Scientist: The target is a nuclear transport factor 2 family protein from Sphingomonadales, and the binder is a 66-residue minibinder. The site sets a mixed chemical problem. The target's acids E90, D131, E140 and D165 invite positive charge and hydrogen bonds, while its loops around P132, A133 and P167 to G173 offer small, mostly nonpolar surfaces with little to grip. How does one small protein serve both?

Target sequence: MNYPIVHRCIAAALMLTPLAACGSPSDQTAQKAESAVDKAAIANQVKGIAKDVVTAFNAGDAEKAVGFNAPDFIQMFHGQANADNAANLESARSQLADPAAKLAVSDEKVDVSEDGDMAVYTSSYLYDFTDPASNEPVTELGNWVMIFRRQADGSMKIYREIISDTPPADAAG

Starting binder sequence: MDPRLYPKILKELKKEFRKMTKKEAEETLEIVKEMGKEARRNRKIYDLYKFPVKKIWALQKIIAQK

Folding the sequences together gives this model.
């Protein structure tokens, strides 16, 4: 099973289920009456998009991987300035110039808002790459969060991406 | 060098790198690479320094254009 990897310089491309468990049931009749929203379908749509991002990244297609982002996309990662789409695409191109670059995800979860206009995707990722500082292979593990917003045409786009890498188990001091 | 200075050094480096000769830029990049290796070996430096990889890529692109 492949684990997802999303850059931390991922300024990058960062591009950056049936979980019908979305929403708080406080009154099933009221929720039924209000809900024309098929949250499970939306969750599956969002998971499909995440899969397409991973596939595009692993195919070396930086432009396609970034193409799932909303116009107002922002990536956030500790120790870096927030990255818009242009900065994100530039980083993706740099990442994918590395033939060892490979991304895998696991433990995917999607939560869909009550109105179906937003969704939150979370997963664990595993990102293999060649560290340009050492020229050695590195595996980065972490958590990947993408926040989707429905567009006027009904499509879901990623408007926020957060990467929370888990530093290696400590270098023995 | 005190690794706690690495973020400041990298910030100042962006101002100067375009002005360097190719040789000066290559020598400076090797120093930045050593900062990156130290950050991977030390959690406290990693938390302060974070991510030199994006800066290394940017510097490599500038060098390729000189």
């Amino acid at each position: 099973m492949n684990y997802p990897i999303v850059h931390r310089c991922i300024a990058a491309a960062l591009m950056l289920t049936p979980l019908a468990a979305c929403g708080s049931p406080s009154d099933q009749t009221a929720q039924k009456a209000e809900s024309a929203v098929d949250k499970a379908a939306i969750a599956n749509q969002v998971k499909g998009i995440a899969k397409d991002v991973v596939t595009a990244f692993n195919a070396g297609d930086a432009e396609k991987a970034v193409g799932f982002n909303a116009p107002d996309f922002i990536q956030m990662f500790h120790g870096q300035a927030n990255a818009d789409n242009a900065a994100n695409l530039e980083s993706a191109r740099s990442q994918l110039a590395d033939p060892a670059a490979k991304l895998a995800v696991s433990d995917e979860k999607v939560d869909v808002s009550e109105d179906g206009d937003m969704a939150v995707y979370t997963s664990s990722y595993l990102y293999d790459f060649t560290d340009p500082a050492s020229n050695e292979p590195v595996t980065e593990l972490g958590n990947w969060v993408m926040i989707f917003r429905r567009q006027a045409d009904g499509s879901m786009k990623i408007y926020r991406e957060i990467i929370s890498d888990t530093p290696p188990a400590d270098a023995a001091g | 060098m005190d690794p706690r200075l690495y973020p400041k050094i990298l910030k100042e480096l962006k101002k100067e790198f375009r002005k360097m000769t190719k040789k000066e830029a290559e020598e400076t990049l090797e120093i930045v690479k050593e900062m990156g290796k130290e950050a991977r070996r030390n959690r406290k430096i990693y938390d302060l320094y974070k991510f030199p990889v994006k800066k290394i890529w940017a510097l490599q692109k500038i060098i390729a254009q000189k």

Colleague: By dividing the work. In the starting model, binder helix 2 places K33 and K37 on the target's A133, and R40 pairs with D131. Helix 3 sets V53 and I56 against P132, Y46 hydrogen-bonds to D165, and K61 pairs with E90. Bear in mind that the structures are modelled and every effect on binding comes from a structure prediction model's interface scoring; none of it is measured.

Scientist: Round one is R43Q, in the binder loop between helices 2 and 3. What does it do?

Colleague: R43Q is a poorer predicted binder, so the starting design remains the current lead. R43 rests against the target's P167. With Q43 the model settles on no reliable placement, so there are no new contacts to read. Glutamine is shorter and uncharged, which may leave it less able to cover that loop.

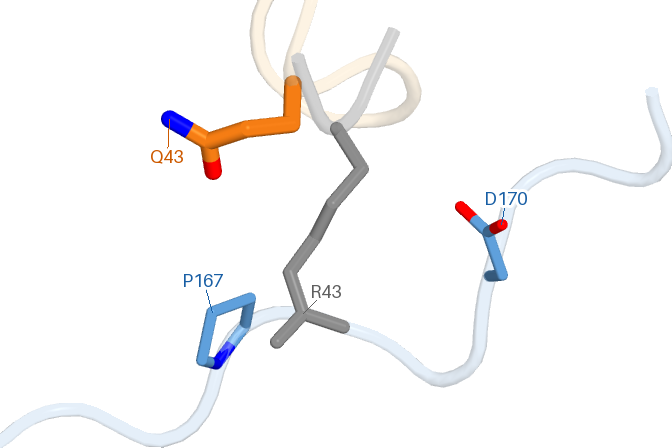
Close-up of R43Q laid onto the earlier design's pose, with the old side chain in gray, the new one in orange and the target's P167 and D170 in blue. Only one of the repeated predictions is pictured each time, with dashes for its possible hydrogen bonds; some don't hold up in repeat predictions, and the text doesn't count them.

Scientist: Next, F51R, in binder helix 3. Does the charge matter there?

Colleague: The predicted effect is negative, and the lead is unchanged. F51 has no lasting contact with the target, and the pose for R51 is too uncertain to interpret. A direct interface loss therefore can't explain the result. Perhaps a charged residue simply suits this position less well than an aromatic one.

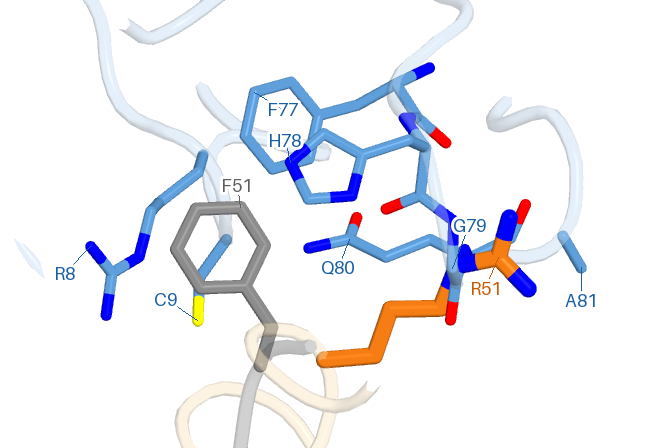
Close-up of F51R laid onto the earlier design's pose, near the target's F77, H78, G79 and Q80.

Scientist: And K54E, one turn further along helix 3?

Colleague: It is expected to hurt binding, and the lead stays put. K54 only grazes the target's Q80 and S91, and E54 has no dependable modelled position. The mutation reverses the charge, and the target's E90 is next to S91, so repulsion between acids is a plausible reason.

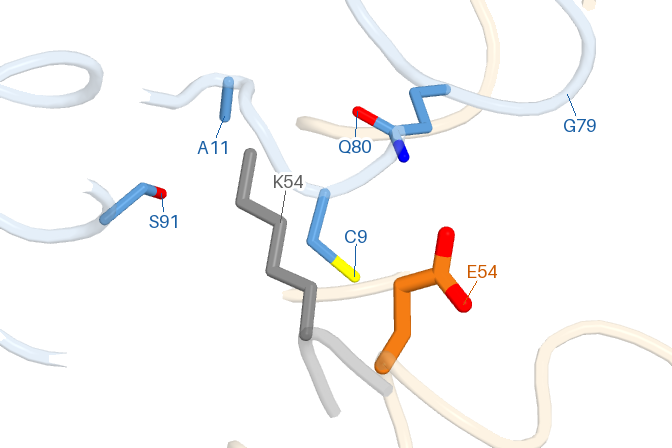
Close-up of K54E laid onto the earlier design's pose, with the target's G79, Q80 and S91 among the residues drawn.

Scientist: V53I is a smaller step, also in helix 3. How does it fare?

Colleague: V53I is a better predicted binder and becomes the current lead. Both V53 and I53 sit against the target's P132, but isoleucine brings a little more nonpolar surface, which probably helps there. Nearby, D47 now touches H78, Y49 hydrogen-bonds to E140, and K50 moves from H78 to Q80.

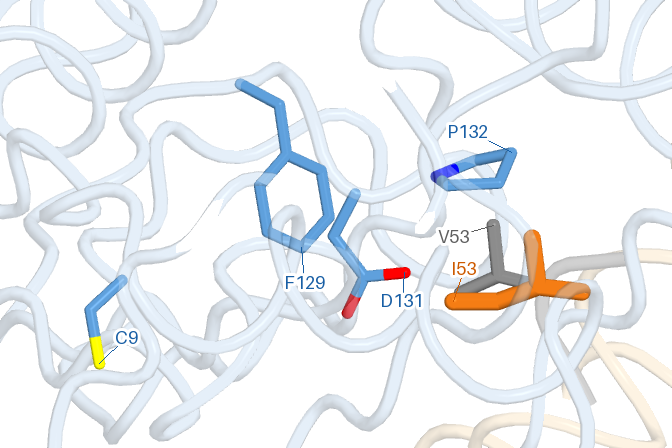
Close-up of V53I, with the target's F129, D131 and P132 among the residues drawn.

Scientist: The next round changes two helix 2 residues together, K37Q/R40H. What happens?

Colleague: Computed binding goes down by a wide margin, so the I53 design is still the lead. K37 lies on the target's A133 and S134, while R40 pairs with D131 and covers V138. The double variant has no trustworthy pose. Losing a full positive charge at K37, and probably at R40, may weaken the match to this acidic patch, but the pair can't say which mutation does the damage.

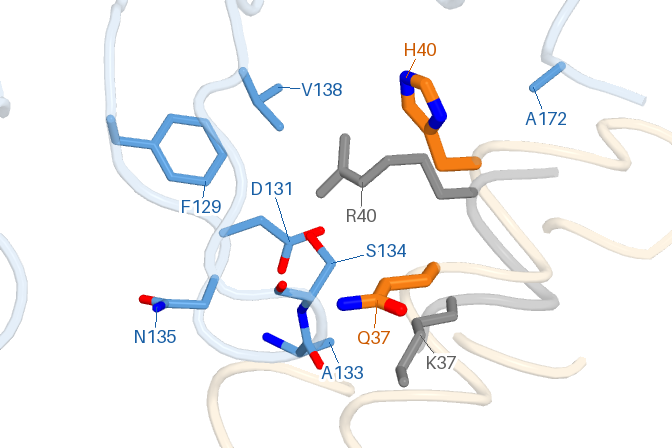
Close-up of K37Q/R40H laid onto the earlier design's pose, with the target's D131, A133, S134 and V138 among the residues drawn.

Scientist: K33R keeps the positive charge on helix 2. Is it tolerated?

Colleague: By the score it is far inferior, and the lead holds. K33 packs against the target's A133, and the model can't place R33 with confidence. Since charge is conserved, the difference must lie elsewhere, perhaps in arginine's bulkier head group. The contacts don't settle it.

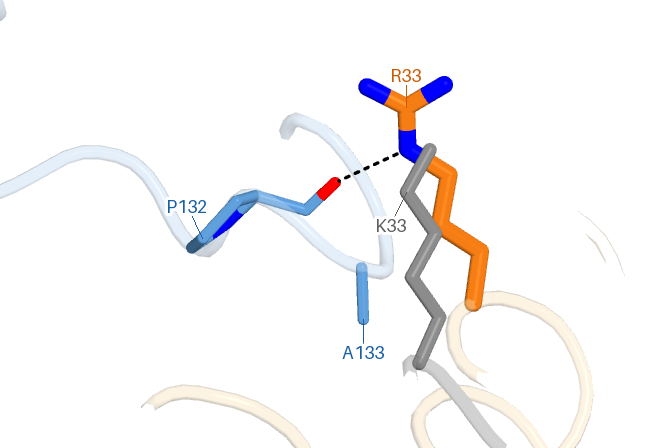
Close-up of K33R, with the target's P132 and A133 drawn.

Scientist: What about Y46F/K54S, two mutations on helix 3?

Colleague: This pair is a much poorer predicted binder, and the lead doesn't change. In the lead, Y46 hydrogen-bonds to the target's D165 and covers P167 and P168; K54 hydrogen-bonds to Q80 and S91. The variant's own pose is unreliable. Phenylalanine lacks tyrosine's hydroxyl and serine lacks lysine's reach and charge, so either loss could contribute. This round doesn't separate them.

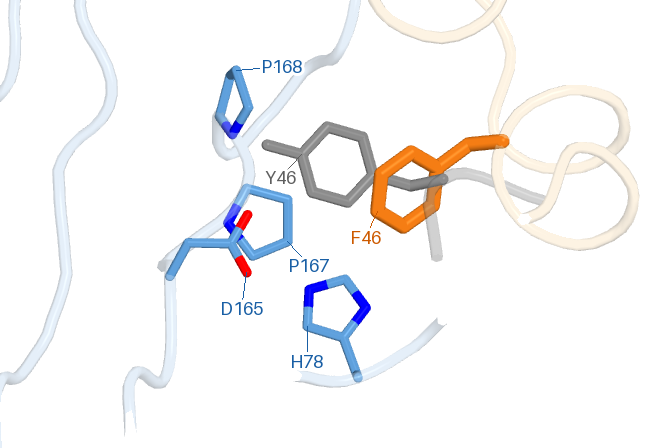
Close-up of Y46F laid onto the earlier design's pose, with the target's H78, D165, P167 and P168 drawn.

Scientist: Back to position 53, now with I53L. Are the two side chains interchangeable?

Colleague: Not according to the model: I53L is expected to hurt binding badly, and I53 stays in the lead. I53 rests on the target's P132, whereas L53 has no pose firm enough to compare. Leucine is equally nonpolar and the same size, so the likely difference is shape, as isoleucine branches closer to the backbone.

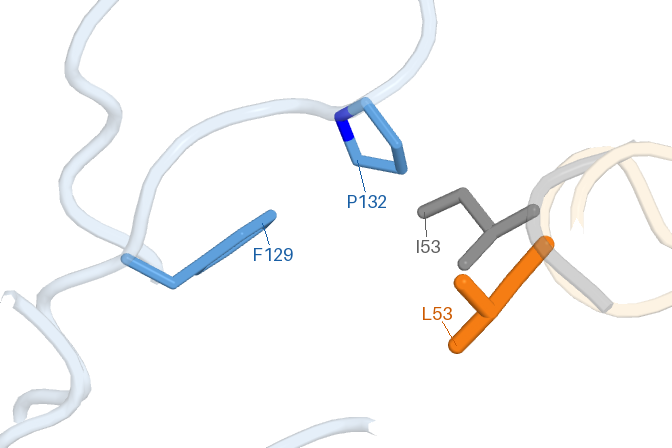
Close-up of I53L laid onto the earlier design's pose, with the target's F129 and P132 drawn.

Scientist: R41Y is near the end of helix 2. What does the aromatic ring do?

Colleague: The predicted effect is strongly negative, leaving the lead as it was. R41 makes only light contact with the target's A171 and A172, and Y41 can't be placed reliably. The mutation removes a positive charge, but contacts this slight don't really account for so large a drop.

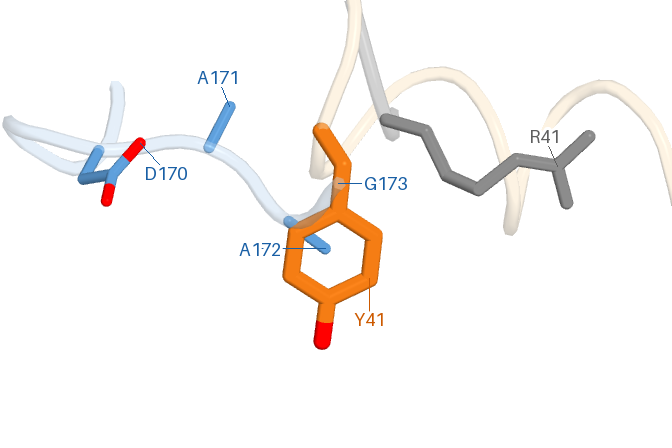
Close-up of R41Y laid onto the earlier design's pose, with the target's D170, A171, A172 and G173 drawn.

Scientist: Q60L puts a nonpolar side chain late in helix 3. Does that help or hurt?

Colleague: It hurts, and by a lot, in the predictions; the lead is retained. Q60 has no steady contact with the target, and L60 comes without a credible pose. Swapping a polar residue for a greasy one may disturb something beyond the interface, but the contacts offer no explanation.

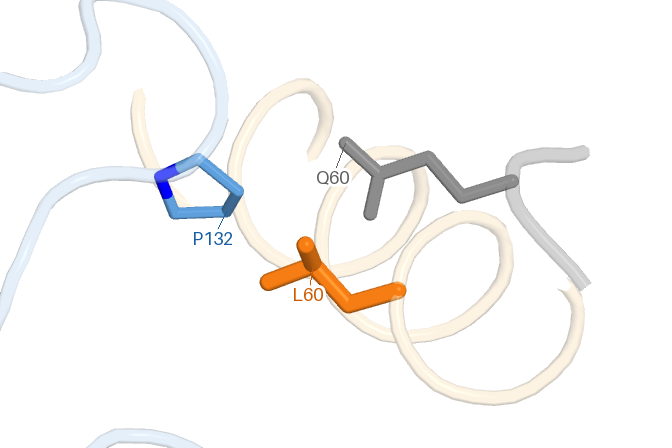
Close-up of Q60L laid onto the earlier design's pose, with the target's P132 drawn.

Scientist: Now K33R/K54A, one mutation on each of helices 2 and 3?

Colleague: Computed binding falls sharply, and the lead survives. K33 sits on the target's A133, and K54 hydrogen-bonds to Q80 and S91; neither replacement has a pose worth reading. K33R alone is already far worse, so it could account for this result. Alanine can't replace lysine's polar contacts, but K54A's own share remains unknown.

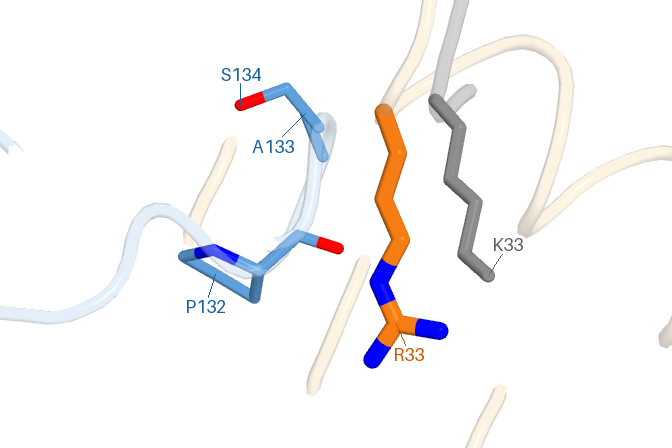
Close-up of K33R laid onto the earlier design's pose, with the target's P132, A133 and S134 drawn.

Scientist: R40L takes position 40 on its own. What does the model say?

Colleague: R40L is a far poorer predicted binder, so R40 stays in the lead. That arginine forms a salt bridge with the target's D131 and packs on V138. The modelled placement of L40 is not dependable, but leucine could cover V138 at best; it has no charge to offer D131. Losing that pairing is the likeliest reason.

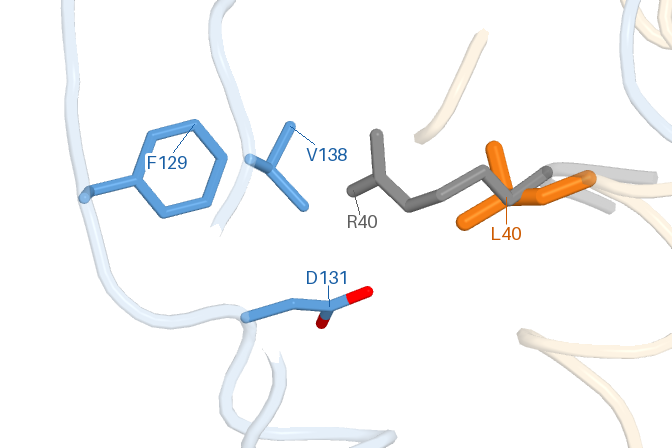
Close-up of R40L laid onto the earlier design's pose, with the target's F129, D131 and V138 drawn.

Scientist: K50H, on helix 3, trades a long charged chain for a ring. Which way does it go?

Colleague: Strongly up: K50H is superior by a large margin in the scoring and becomes the current lead. K50 packs on the target's F77 and Q80 and pairs with E140. H50 keeps the packing but not the salt bridge, so the aromatic ring may simply suit F77 better. Elsewhere, K14 now pairs with E90, R43 hydrogen-bonds to the backbone of A171, and Y46 packs on D165, while Y49 loses its bond to E140.

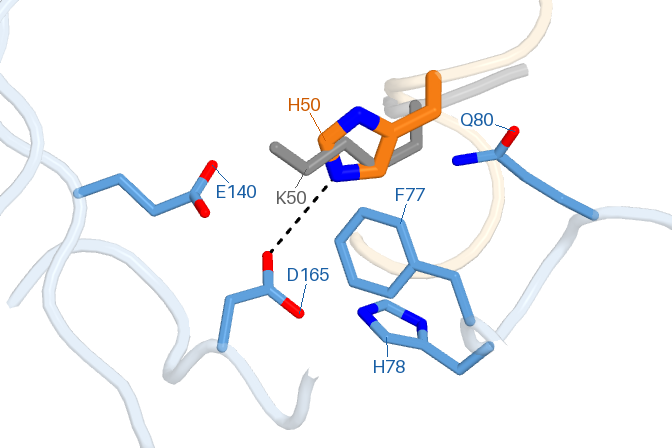
Close-up of K50H, with the target's F77, H78, Q80, E140 and D165 drawn.

Scientist: P3E moves to the binder's N-terminal loop. What is its effect?

Colleague: It is a poorer predicted binder, and the H50 design remains the lead. P3 packs on the target's G79 and Q80, and its backbone hydrogen-bonds to the backbone of A81. E3 keeps no steady contact. A charged side chain is probably less at home than proline beside that small glycine surface.

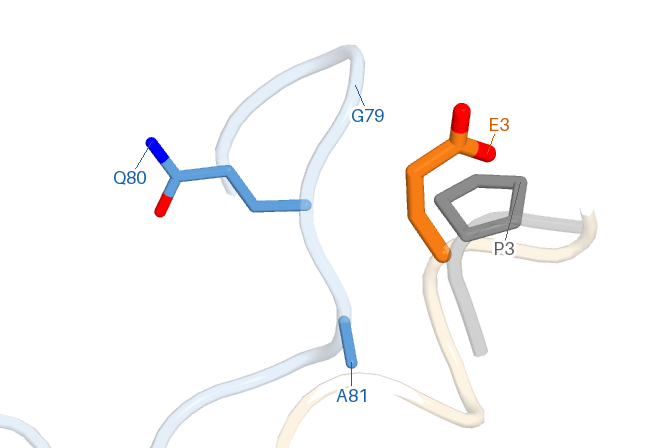
Close-up of P3E, with the target's G79, Q80 and A81 drawn.

Scientist: The same mutation returns with a partner in P3E/Y6R. What changes?

Colleague: The pair is a better predicted binder than the current lead, and replaces it. E3 still makes no steady contact, and R6 barely reaches A81. Instead, the neighbors engage: R4 and L5 pack on the target's G79, and R4's backbone takes up the hydrogen bond with A81. P7's contact with A81 and D47's hydrogen bond to H78 disappear. P3E alone scores worse, so adding Y6R makes the difference in this setting, perhaps by letting the loop resettle. Y6R alone is untested.

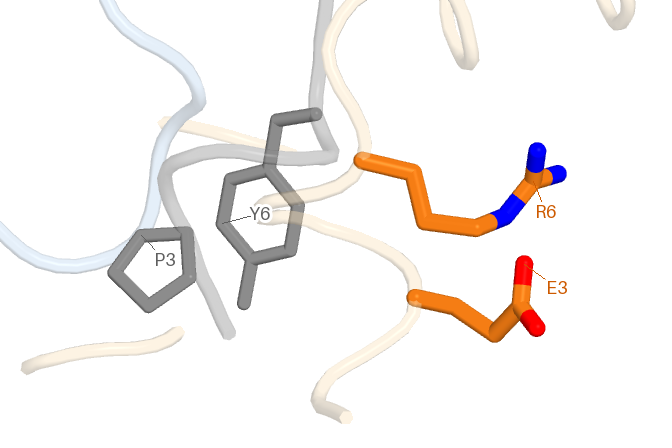
Close-up of P3E/Y6R with the old binder laid onto the new pose; no target residue is close enough to be drawn.

Scientist: R43I/Y46V swaps two polar side chains for nonpolar ones, in the loop and at the start of helix 3. The result?

Colleague: The double mutation is predicted to be far worse, so the E3/R6 design still leads. R43 packs on the target's P167, A171 and G173, with a backbone hydrogen bond to A172. Y46 hydrogen-bonds to D165 and lies across T166, P167 and P168. The variant has no convincing pose. Neither new side chain can hydrogen-bond, and valine has no ring, which may explain the drop, though the two effects can't be separated.

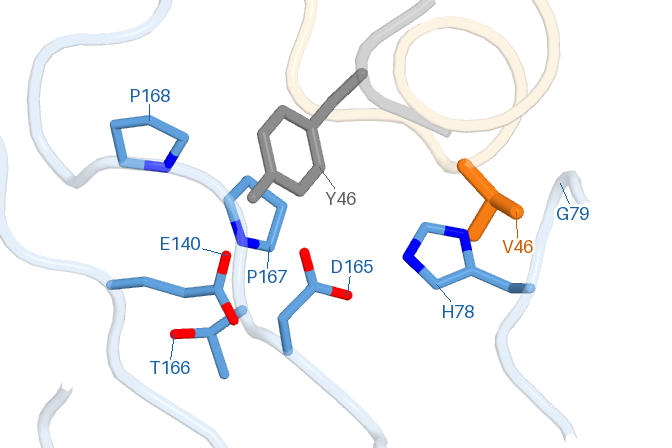
Close-up of Y46V laid onto the earlier design's pose, with the target's D165, T166, P167 and P168 among the residues drawn.

Scientist: P52Y is in helix 3. Does a large aromatic residue pay off there?

Colleague: It is expected to help, and the Y52 design becomes the current lead. The contacts don't explain why: neither P52 nor Y52 steadily touches the target. R43 gains a hydrogen bond to the backbone of P168, but its packing on P167 goes, as do H50's bond to D165 and W57's contact with P132. Proline often strains a helix, so relief within the binder is possible, but unproven.

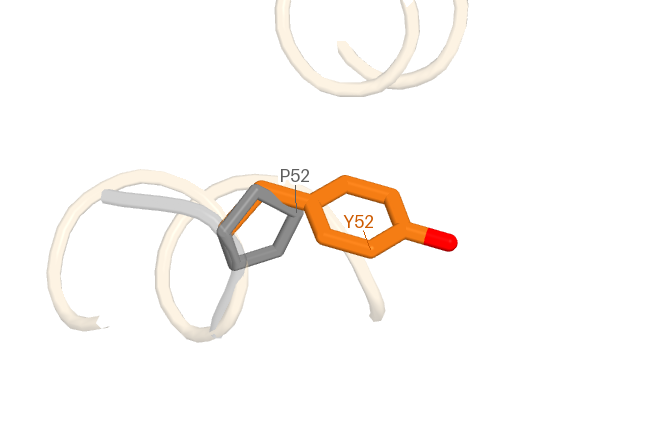
Close-up of P52Y; no target residue is close enough to be drawn.

Scientist: And R4A, back in the N-terminal loop?

Colleague: Predicted binding is about the same, so R4A isn't carried forward. R4 packs on the target's G79 and shares a backbone hydrogen bond with A81; A4 holds neither steadily. L5 also lets go of G79 and Q80, while P7 picks up A81 and F51 picks up Q80. Those gains may offset the losses.

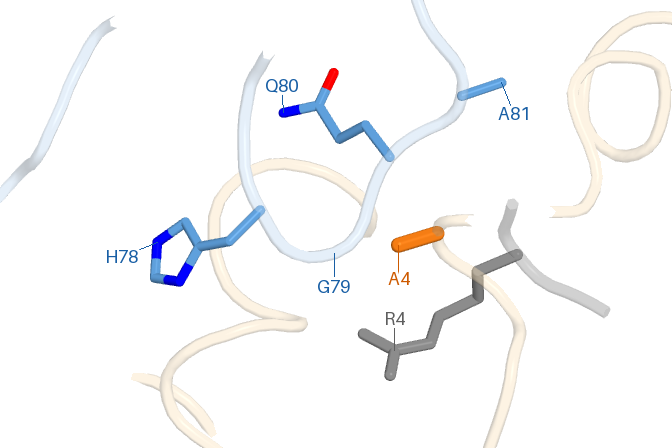
Close-up of R4A with the old binder laid onto the new pose, and the target's H78, G79, Q80 and A81 drawn.

Scientist: Then which design is the overall best?

Colleague: The one carrying P3E/Y6R/K50H/P52Y/V53I, which is predicted to be far better than the start, with a confidently modelled interface.

Final binder sequence: MDERLRPKILKELKKEFRKMTKKEAEETLEIVKEMGKEARRNRKIYDLYHFYIKKIWALQKIIAQK

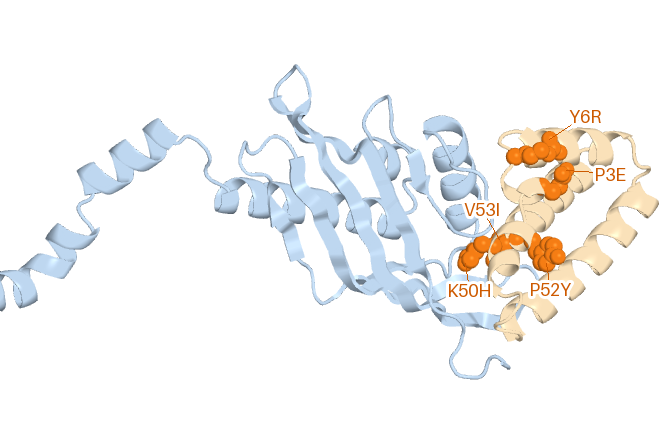
The whole final complex, with the target in pale blue, the binder in pale orange and the side chains that differ from the start shown as orange spheres.

Scientist: So what does this target want from a binder?

Colleague: On helix 2, the predictions favor lysine at 33, against the target's A133, and arginine at 40, near D131 and V138. Even K33R and R40L score far worse. They also favor keeping R41, though its contacts don't say why. K37 looks worth keeping, but it is tested only alongside R40H.

In the loop, the predictions favor a long, charged arginine at 43, which in the final model hydrogen-bonds to the backbone of P168, A169 and A171. On helix 3, a tyrosine at 46 can both hydrogen-bond to D165 and cover the nearby prolines, though its replacements are tested only in pairs. Position 50 prefers histidine to lysine, beside F77. Position 53 wants isoleucine against P132, ahead of valine or leucine. Position 54 favors lysine over glutamate near Q80 and S91; serine and alanine are tried there only in company.

The N-terminal loop is more forgiving: R4A is neutral, and P3E pays only together with Y6R.

As for what to avoid, the predictions speak against removing the positive charge at 40, placing an acid at 54, or assuming that a similar side chain will do, as K33R and I53L show. Nor is a position free to change just because it doesn't touch the target: F51R and Q60L score worse, while P52Y scores better.